Mutating a nanobody against ribosomal protein bS6

A phenylalanine on a β-strand, with lysines and arginines nearby, marks the site considered here on bS6, a protein of the small ribosomal subunit from Bacillales. The binder is a nanobody. All structures are computed, and the effect of each mutation is inferred from the predicted interface rather than measured.

Target sequence: MHKYELMYIVRPELDEEKLNANREKVQDVITQNEGETVELKHFGKRRLAYEINDNREGIYTVITFNGVEATVNELDRLIKLNDDVVRHMVINIDDKK

Starting nanobody: EVQLVESGGGVVQPGGSLRLSCAASGFTIRYSMMSWVRQAPGKGPEWVSSIIGIAGYPLYADSVKGRFTISRDNSKNTLYLQMNSLRPEDTALYYCAKESESSSSPFEYSSQGTLVTVSS

Modelled complex:
């Protein structure tokens, strides 16, 4: 059992319903694959007060979870198949200061 | 009490460099999404850069990518923005911010700002 951090970015035009569906699906994968979510933070809807010129900005979700290699592998597989996800990263944070 | 105190602004010629600092107190920046935002005269705020996650993943606006570098020193609880190859269009009030977890309020706390002027 190790501590991991998943960060993923979805297209900024997704509505709240799709955003919540994606977050639920990710958490379900964690629990179904020997993991548990510790904390979920989302930095949704980029600030209305500033301009994002090229839409390479997105809606960011950061999840801290405990899990095993199977948890990480299934997360990676699911996210790679999700056309709404622009970028993702999973990092082992057991030793991060 | 949460505070963000920035420094390092000034007047510099085109092509020059400046390093902005943002000292945080009342929270640990390692666990927060921290951002730099700038506001040019007569314009609205513009996102410049963020550092996200415990791993410290850097993000940049296209207008500054390759020229600016965001970093943090967790032992000093301080956020930095190294600005190289400065241009007149980089002239703005620069401030740092702790981003909110709430989708309805993107900034939880922000600093007062430090003026950067790029002119010959």
């Amino acid at each position: 059992m190790h501590k991991y951090e998943l960060m993923y970015i979805v297209r900024p035009e997704l509505d709240e319903e799709k955003l919540n569906a994606n977050r639920e699906k990710v958490q379900d994968v964690i629990t179904q694959n020997e993991g548990e979510t510790v904390e979920l933070k989302h930095f949704g809807k980029r600030r209305l007060a500033y301009e994002i010129n090229d839409n390479r900005e997105g809606i960011y979700t950061v999840i801290t979870f405990n899990g095993v290699e199977a948890t990480v592998n299934e997360l990676d597989r699911l996210i790679k198949l999700n056309d709404d996800v622009v970028r993702h990263m999973v990092i082992n944070i057991d030793d991060k200061k | 009490e949460v505070q963000l105190v920035e420094s390092g602004g000034g007047v510099v010629q085109p092509g020059g460099s400046l390093r902005l600092s943002c000292a945080a107190s009342g929270f640990t920046i390692r666990y927060s999404m921290m951002s730099w935002v700038r506001q040019a005269p007569g314009k609205g705020p513009e996102w410049v850069s963020s550092i996200i996650g415990i791993a410290g993943y850097p993000l940049y606006a296209d207008s500054v990518k390759g020229r600016f570098t965001i970093s943090r020193d967790n032992s000093k609880n301080t956020l930095y923005l190294q600005m190289n190859s400065l241009r007149p269009e980089d002239t703005a009030l620069y401030y740092c911010a702790k981003e909110s977890e709430s989708s309805s309020s993107p900034f939880e706390y922000s600093s007062q700002g430090t003026l950067v002027t790029v002119s010959s």

Numbering runs sequentially along each chain and follows no antibody scheme. Each step mutates the current lead, the best design so far, and is compared with it.

In the starting model, the nanobody's Met33 and Ile52 lie against that target phenylalanine, Phe43. In the second binding loop, the backbone of Ile54 and Ala55 hydrogen-bonds to target Glu5. In the third, Glu99 pairs with target Arg46 and Arg47, and Glu101 with target Lys41.

Step 1 combines p.Ile54Tyr and p.Phe107Tyr and is predicted to be deleterious. Ile54 originally rests against target Ile93 and Lys96, while Phe107 has no consistent partner. The mutant cannot be placed reliably, so crowding by the larger ring at position 54 is only a possibility. The starting design remains the current lead.

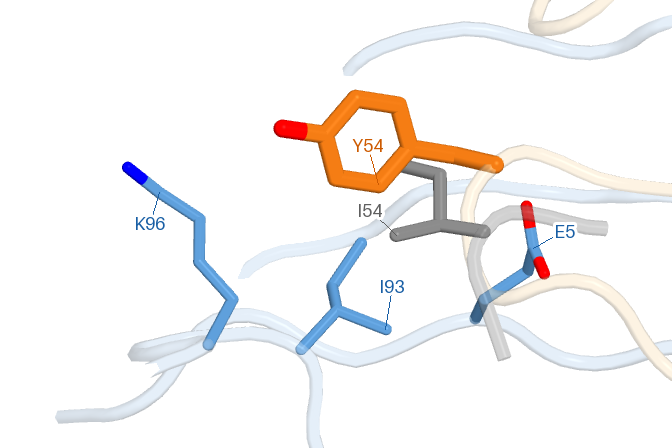
The p.Ile54Tyr mutation, with the old side chain gray, the new one orange, and target Glu5, Ile93 and Lys96 blue. These views use one predicted model apiece and draw its polar contacts as dashes; some don't hold up in repeat predictions, and the text doesn't count them.

Step 2 pairs p.Ser103Asp with p.Phe107Tyr, and the modelled interface improves. Neither third-loop position held a steady contact before. Now Asp103 grazes target His42 and Arg47, Tyr107 meets target Ile52, and the nanobody's framework residues Glu46 and Trp47 reach target Asn53. An acid plausibly suits these basic surroundings, but the two contributions cannot be separated. Both mutations are kept.

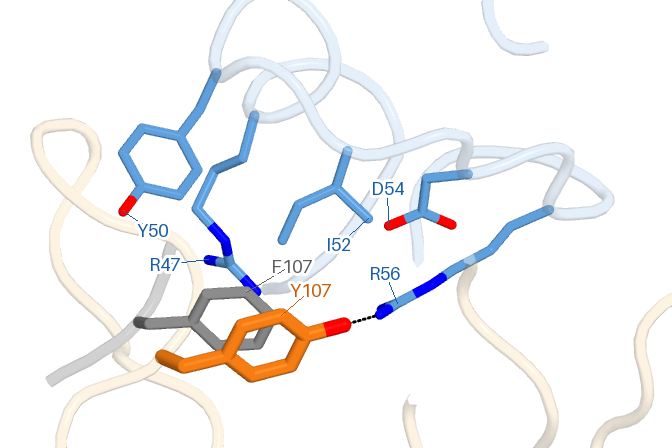
The p.Phe107Tyr mutation with target Arg47, Tyr50, Ile52 and Arg56.

Step 3, p.Met33Leu, is predicted to be neutral. Leucine lies against target Phe43 as methionine does, suggesting that either medium-sized hydrophobic side chain can cover the ring. The current lead keeps methionine.

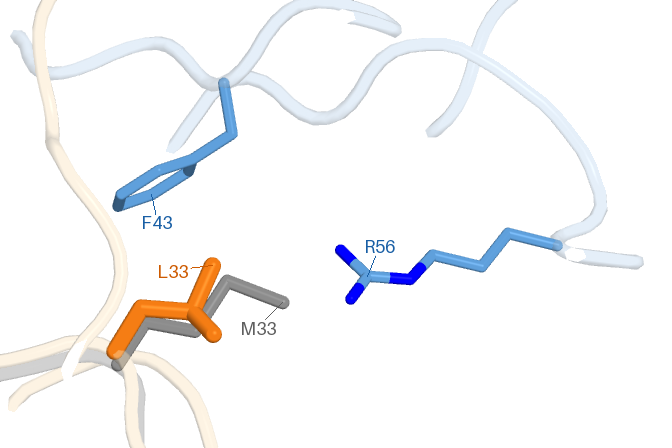
The p.Met33Leu mutation with target Phe43 and Arg56.

Step 4 introduces p.Gly53Lys, p.Leu59Ile and p.Glu99Asp, and computed binding goes down sharply. In the current lead, Gly53 skims target Glu5 and Val62, Leu59 leans on target Tyr60, and Glu99 now pairs with target Arg56. Lysine may lack room, or the shorter aspartate may lack reach, but the mutant's placement is too uncertain to tell. All three are discarded.

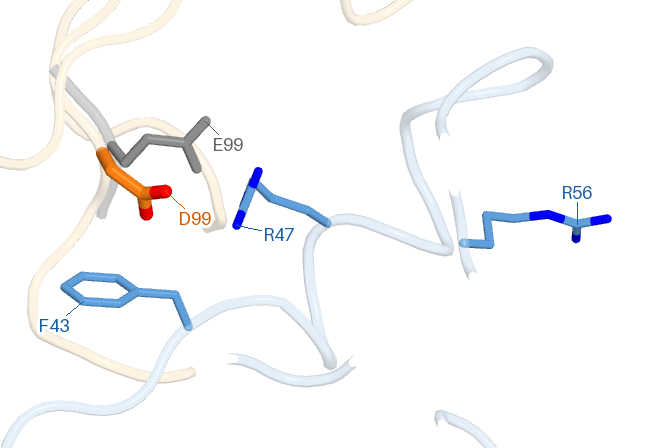
The p.Glu99Asp mutation with target Phe43, Arg47 and Arg56.

Step 5, p.Ser105Glu, leaves computed binding about level. The third-loop serine only brushes target Tyr50, and glutamate finds no regular partner, so little is lost or gained. The mutation is not adopted.

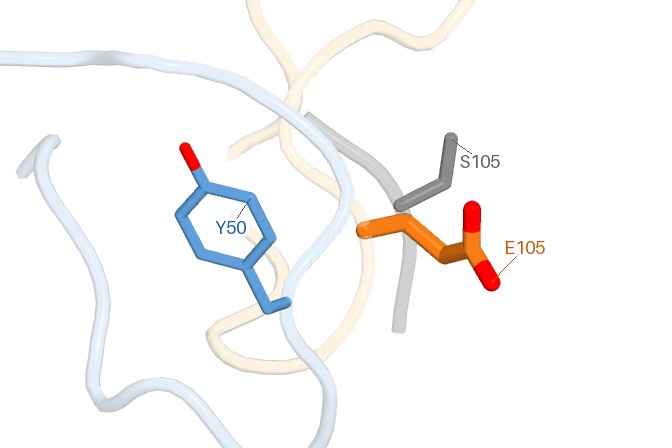
The p.Ser105Glu mutation with target Tyr50.

Step 6 makes p.Arg30Lys and p.Ser105Thr, a pair predicted to be harmless. Like arginine, Lys30 lies along target Lys97 and hydrogen-bonds to its backbone, and it also reaches the backbone of target Lys96. Thr105 grazes target Arg46, while nanobody Glu46 leaves target Asn53. Either long basic side chain seems to serve in the first loop, and the current lead stands.

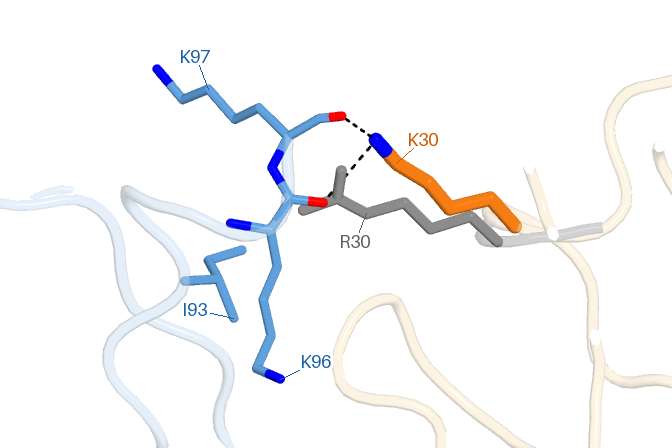
The p.Arg30Lys mutation with target Ile93, Lys96 and Lys97.

Step 7, p.Met33Phe with p.Tyr57Phe, comes out ahead in the prediction. Position 33 extends its contact from target Phe43 to Lys41 and Val62 as well. Without its hydroxyl, position 57 gives up a hydrogen bond to target Arg87, stays on Met7 and Met89, and adds Glu5 and Ile91. Nanobody Ile52 loses touch with target Phe43. Nonpolar rings appear to suit this largely hydrophobic sheet, although neither can be credited alone. Both enter the current lead.

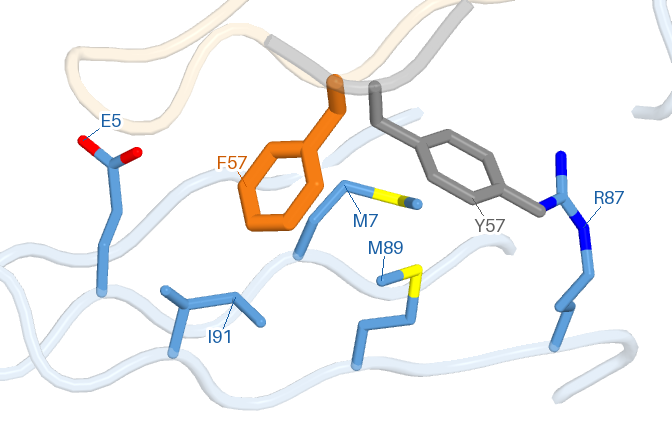
The p.Tyr57Phe mutation with target Glu5, Met7, Arg87, Met89 and Ile91.

Step 8 brings p.Ile54Asp and p.Ser100Tyr, and the modelled interface deteriorates greatly. Asp54 retains the backbone hydrogen bond to target Glu5 but loses isoleucine's packing against Ile93 and Lys96. Position 100 trades a glancing contact with target Arg47 for one with Phe43, and the salt bridge from nanobody Glu101 to target Lys41 breaks. Replacing a hydrophobic group with an acid near Glu5 is a likely cost, though the bulky tyrosine may contribute. Neither is kept.

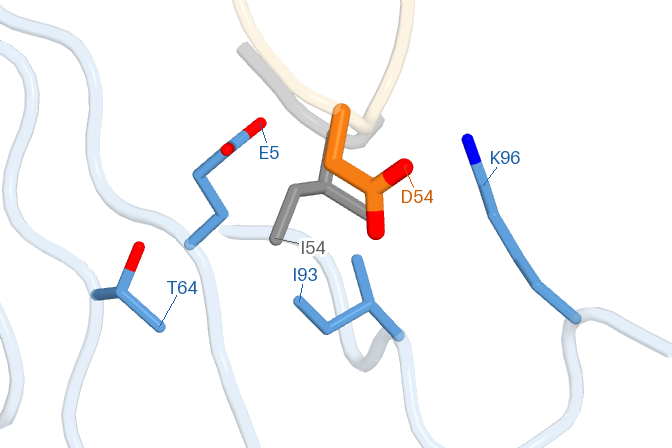
The p.Ile54Asp mutation with target Glu5, Thr64, Ile93 and Lys96.

Step 9, p.Ser35Glu with p.Tyr107Met, is predicted to be harmful. Both original residues lightly touch target Arg56. Glu35 forms a salt bridge with it, while Met107 settles on target Tyr50. Nanobody Ile52 regains target Phe43, and target Lys41 switches from nanobody Glu101 to Glu99. The contacts do not clearly explain the decline, but they show that a new salt bridge guarantees nothing. The pair is dropped.

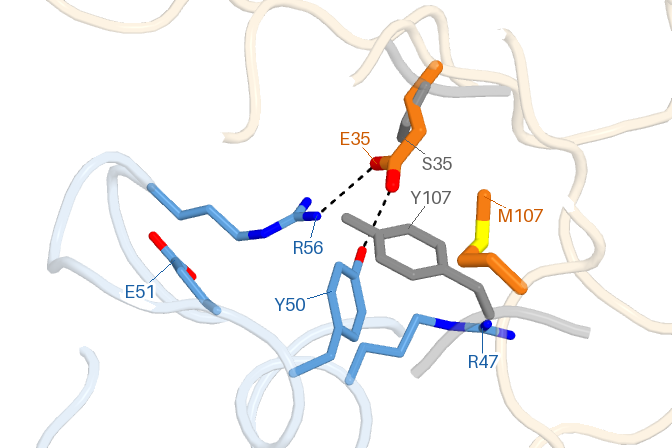
The p.Tyr107Met and p.Ser35Glu mutations with target Arg47, Tyr50, Glu51 and Arg56.

Step 10 introduces p.Tyr31Thr, p.Pro58Ile and p.Ser100Ala, and computed binding goes up. Position 31 keeps its backbone hydrogen bond to target Lys41, position 58 still has no steady partner, and position 100 shifts its faint contact from target Arg47 to Phe43. Other nanobody residues change more: Phe33 gains target Tyr60, Glu101 gains target Phe43, and Ile52 moves from target Val62 to Met7. The benefit may therefore be indirect, arising from how the loops settle. All three are carried forward.

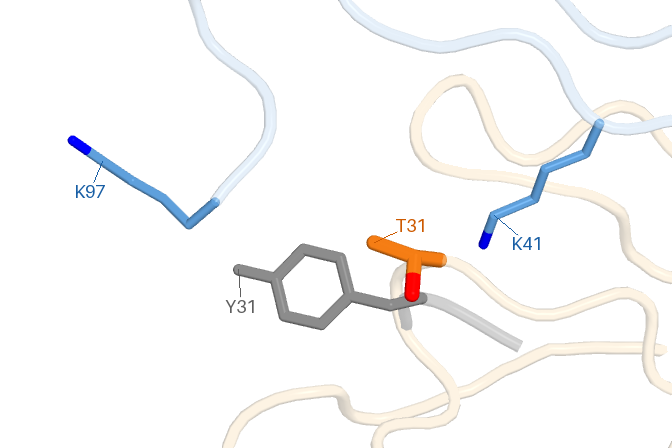
The p.Tyr31Thr mutation with target Lys41 and Lys97.

Step 11, p.Pro106Trp, comes out about even in the prediction. Proline has no stable contact in the current lead, whereas tryptophan lies against target Arg47 and Leu48. The extra packing brings no evident advantage, and proline stays.

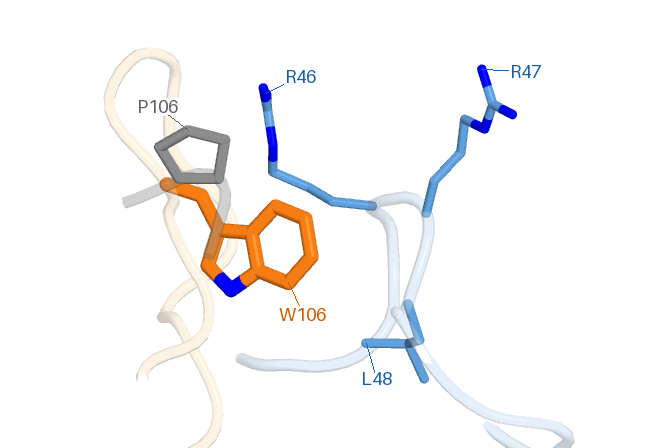
The p.Pro106Trp mutation with target Arg46, Arg47 and Leu48.

Step 12 combines p.Phe33Ile, p.Ile54Val and p.Glu101Gly and is predicted to be strongly deleterious. Ile33 holds target Phe43 but loses Tyr60. Val54 keeps its backbone bond and packs against target Glu5, Ile91 and Ile93, leaving Lys96. Gly101 makes a backbone hydrogen bond with target His42 but forfeits the Lys41 salt bridge and the packing against Lys41 and Phe43. The whole nanobody shifts, and its Ala55 loses its packing too. Three smaller residues probably remove too much support, and the current lead is unchanged.

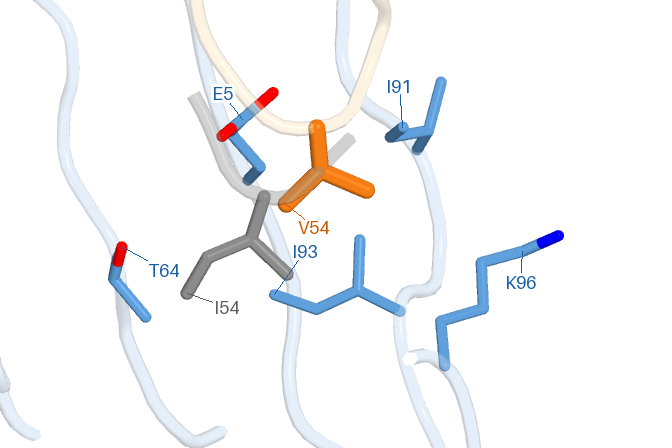
The p.Ile54Val mutation with target Glu5, Ile91, Ile93 and Lys96.

Step 13, p.Ser102Arg, is predicted to be neutral. Arginine preserves the backbone pairing with target His42 but loses serine's additional hydrogen bonds to the backbone of His42 and Gly44. It gains packing against target Phe43 and a salt bridge with Glu16, yet approaches the like charges of Arg23 and Arg46. These effects may cancel, and serine is retained.

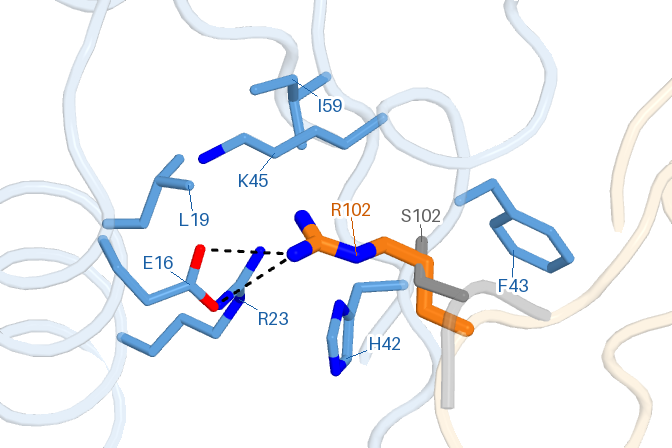
The p.Ser102Arg mutation with target Glu16, Arg23, His42 and Phe43.

Step 14 applies p.Ser105Glu again, and this time it is predicted to be beneficial. Neither residue contacts the target steadily, so contacts offer no explanation. Long-range attraction to the basic site is conceivable, but the neutral result in step 5 suggests that any benefit depends on the surrounding sequence. Glu105 joins the current lead.

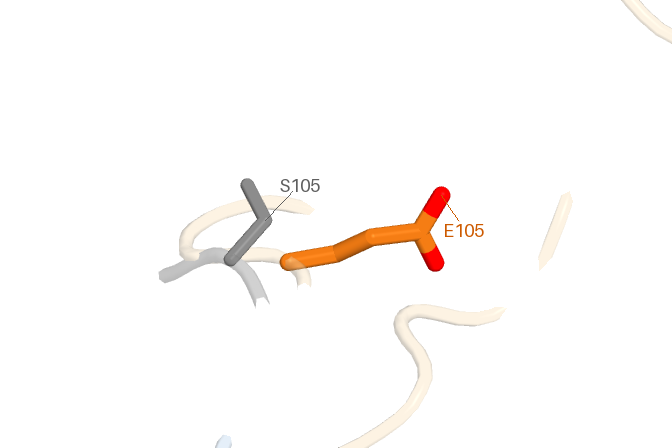
The p.Ser105Glu mutation, with no target residue near enough to be drawn.

Step 15, p.Phe57Asn with p.Ser102Leu, comes out behind in the prediction. Asn57 still touches target Met7 and Met89 but lacks the ring's reach to Glu5, Leu6 and Ile91. Leu102 keeps the backbone pairing with target His42 and lies along His42 to Gly44, but cannot supply serine's other hydrogen bonds, now to His42 and Lys45. Nanobody Leu59 also leaves target Arg87. Despite some new contacts elsewhere, each mutation seems to put the wrong polarity in its patch, and neither is kept.

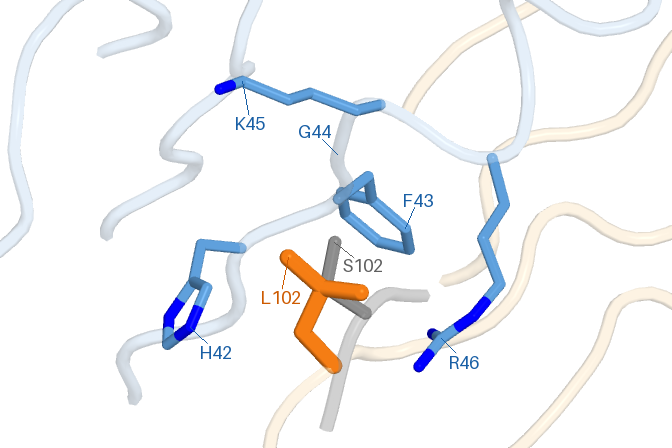
The p.Ser102Leu mutation with target His42, Phe43, Gly44 and Lys45.

Step 16 makes p.Phe57Tyr, p.Ala100Tyr and p.Ser102Glu, and computed binding goes down steeply. Tyr57 recovers the hydrogen bond to target Arg87 but loses Glu5, Leu6 and Ile91. Tyr100, like alanine, only skims the target. Glu102 remains hydrogen-bonded to target His42 and pairs with Arg23, but loses the Lys45 bond and sits near the acidic Glu16. No single cause is isolated, although tyrosine at position 100 also accompanies the large decline in step 8. The set is rejected.

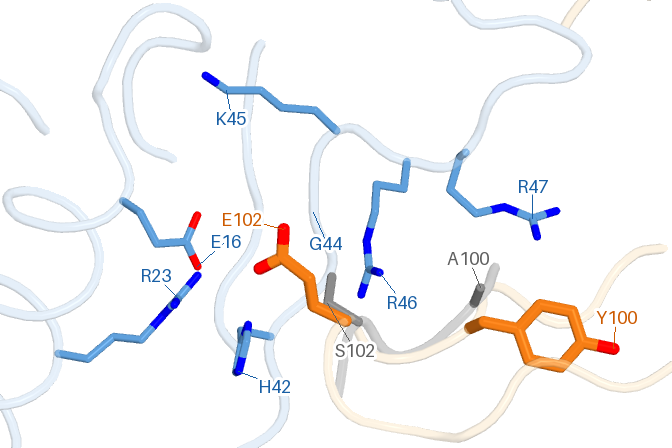
The p.Ser102Glu and p.Ala100Tyr mutations with target Glu16, Arg23, His42 and Arg47.

The best design overall is the one from step 14, which comes out far ahead of the start in the prediction and has a confidently modelled interface. It carries p.Tyr31Thr, p.Met33Phe, p.Tyr57Phe, p.Pro58Ile, p.Ser100Ala, p.Ser103Asp, p.Ser105Glu and p.Phe107Tyr.

Final nanobody: EVQLVESGGGVVQPGGSLRLSCAASGFTIRTSFMSWVRQAPGKGPEWVSSIIGIAGFILYADSVKGRFTISRDNSKNTLYLQMNSLRPEDTALYYCAKEAESDSEPYEYSSQGTLVTVSS

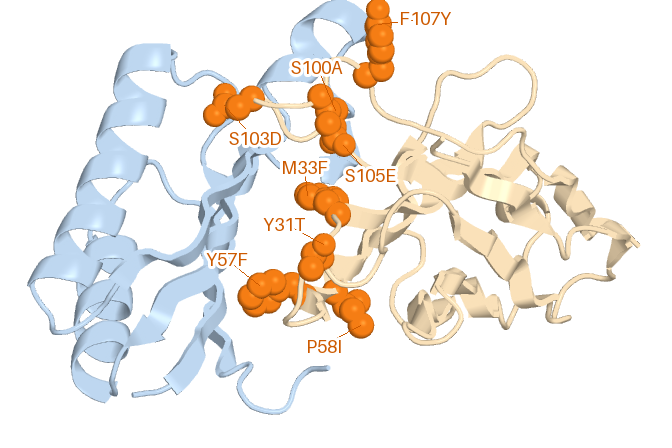
The final complex, with the target pale blue, the nanobody pale orange, and side chains that differ from the start as orange spheres.

The predictions favor a binder that covers the target's sheet with hydrophobic side chains: Phe33 on target Phe43 and Tyr60, Phe57 on target Met7, Met89 and Ile91, and Ile54 on target Ile93, supported by the binder's Ile52 and Leu59. Around this core, the binder's backbone hydrogen-bonds to target Glu5, Lys41 and His42. The favored third loop is acidic, with Glu99 facing target Arg56 and Glu101 facing target Lys41, and it has a small residue at 100 and a hydrogen-bond donor at 102.

The predictions disfavor combinations that put tyrosine or aspartate at binder position 54, a small polar residue at 57 or tyrosine at 100, or that shorten the glutamates at 99 and 101, although each warning comes from mutations made together. They give no automatic reward for an extra salt bridge or more packing at the edge of the site.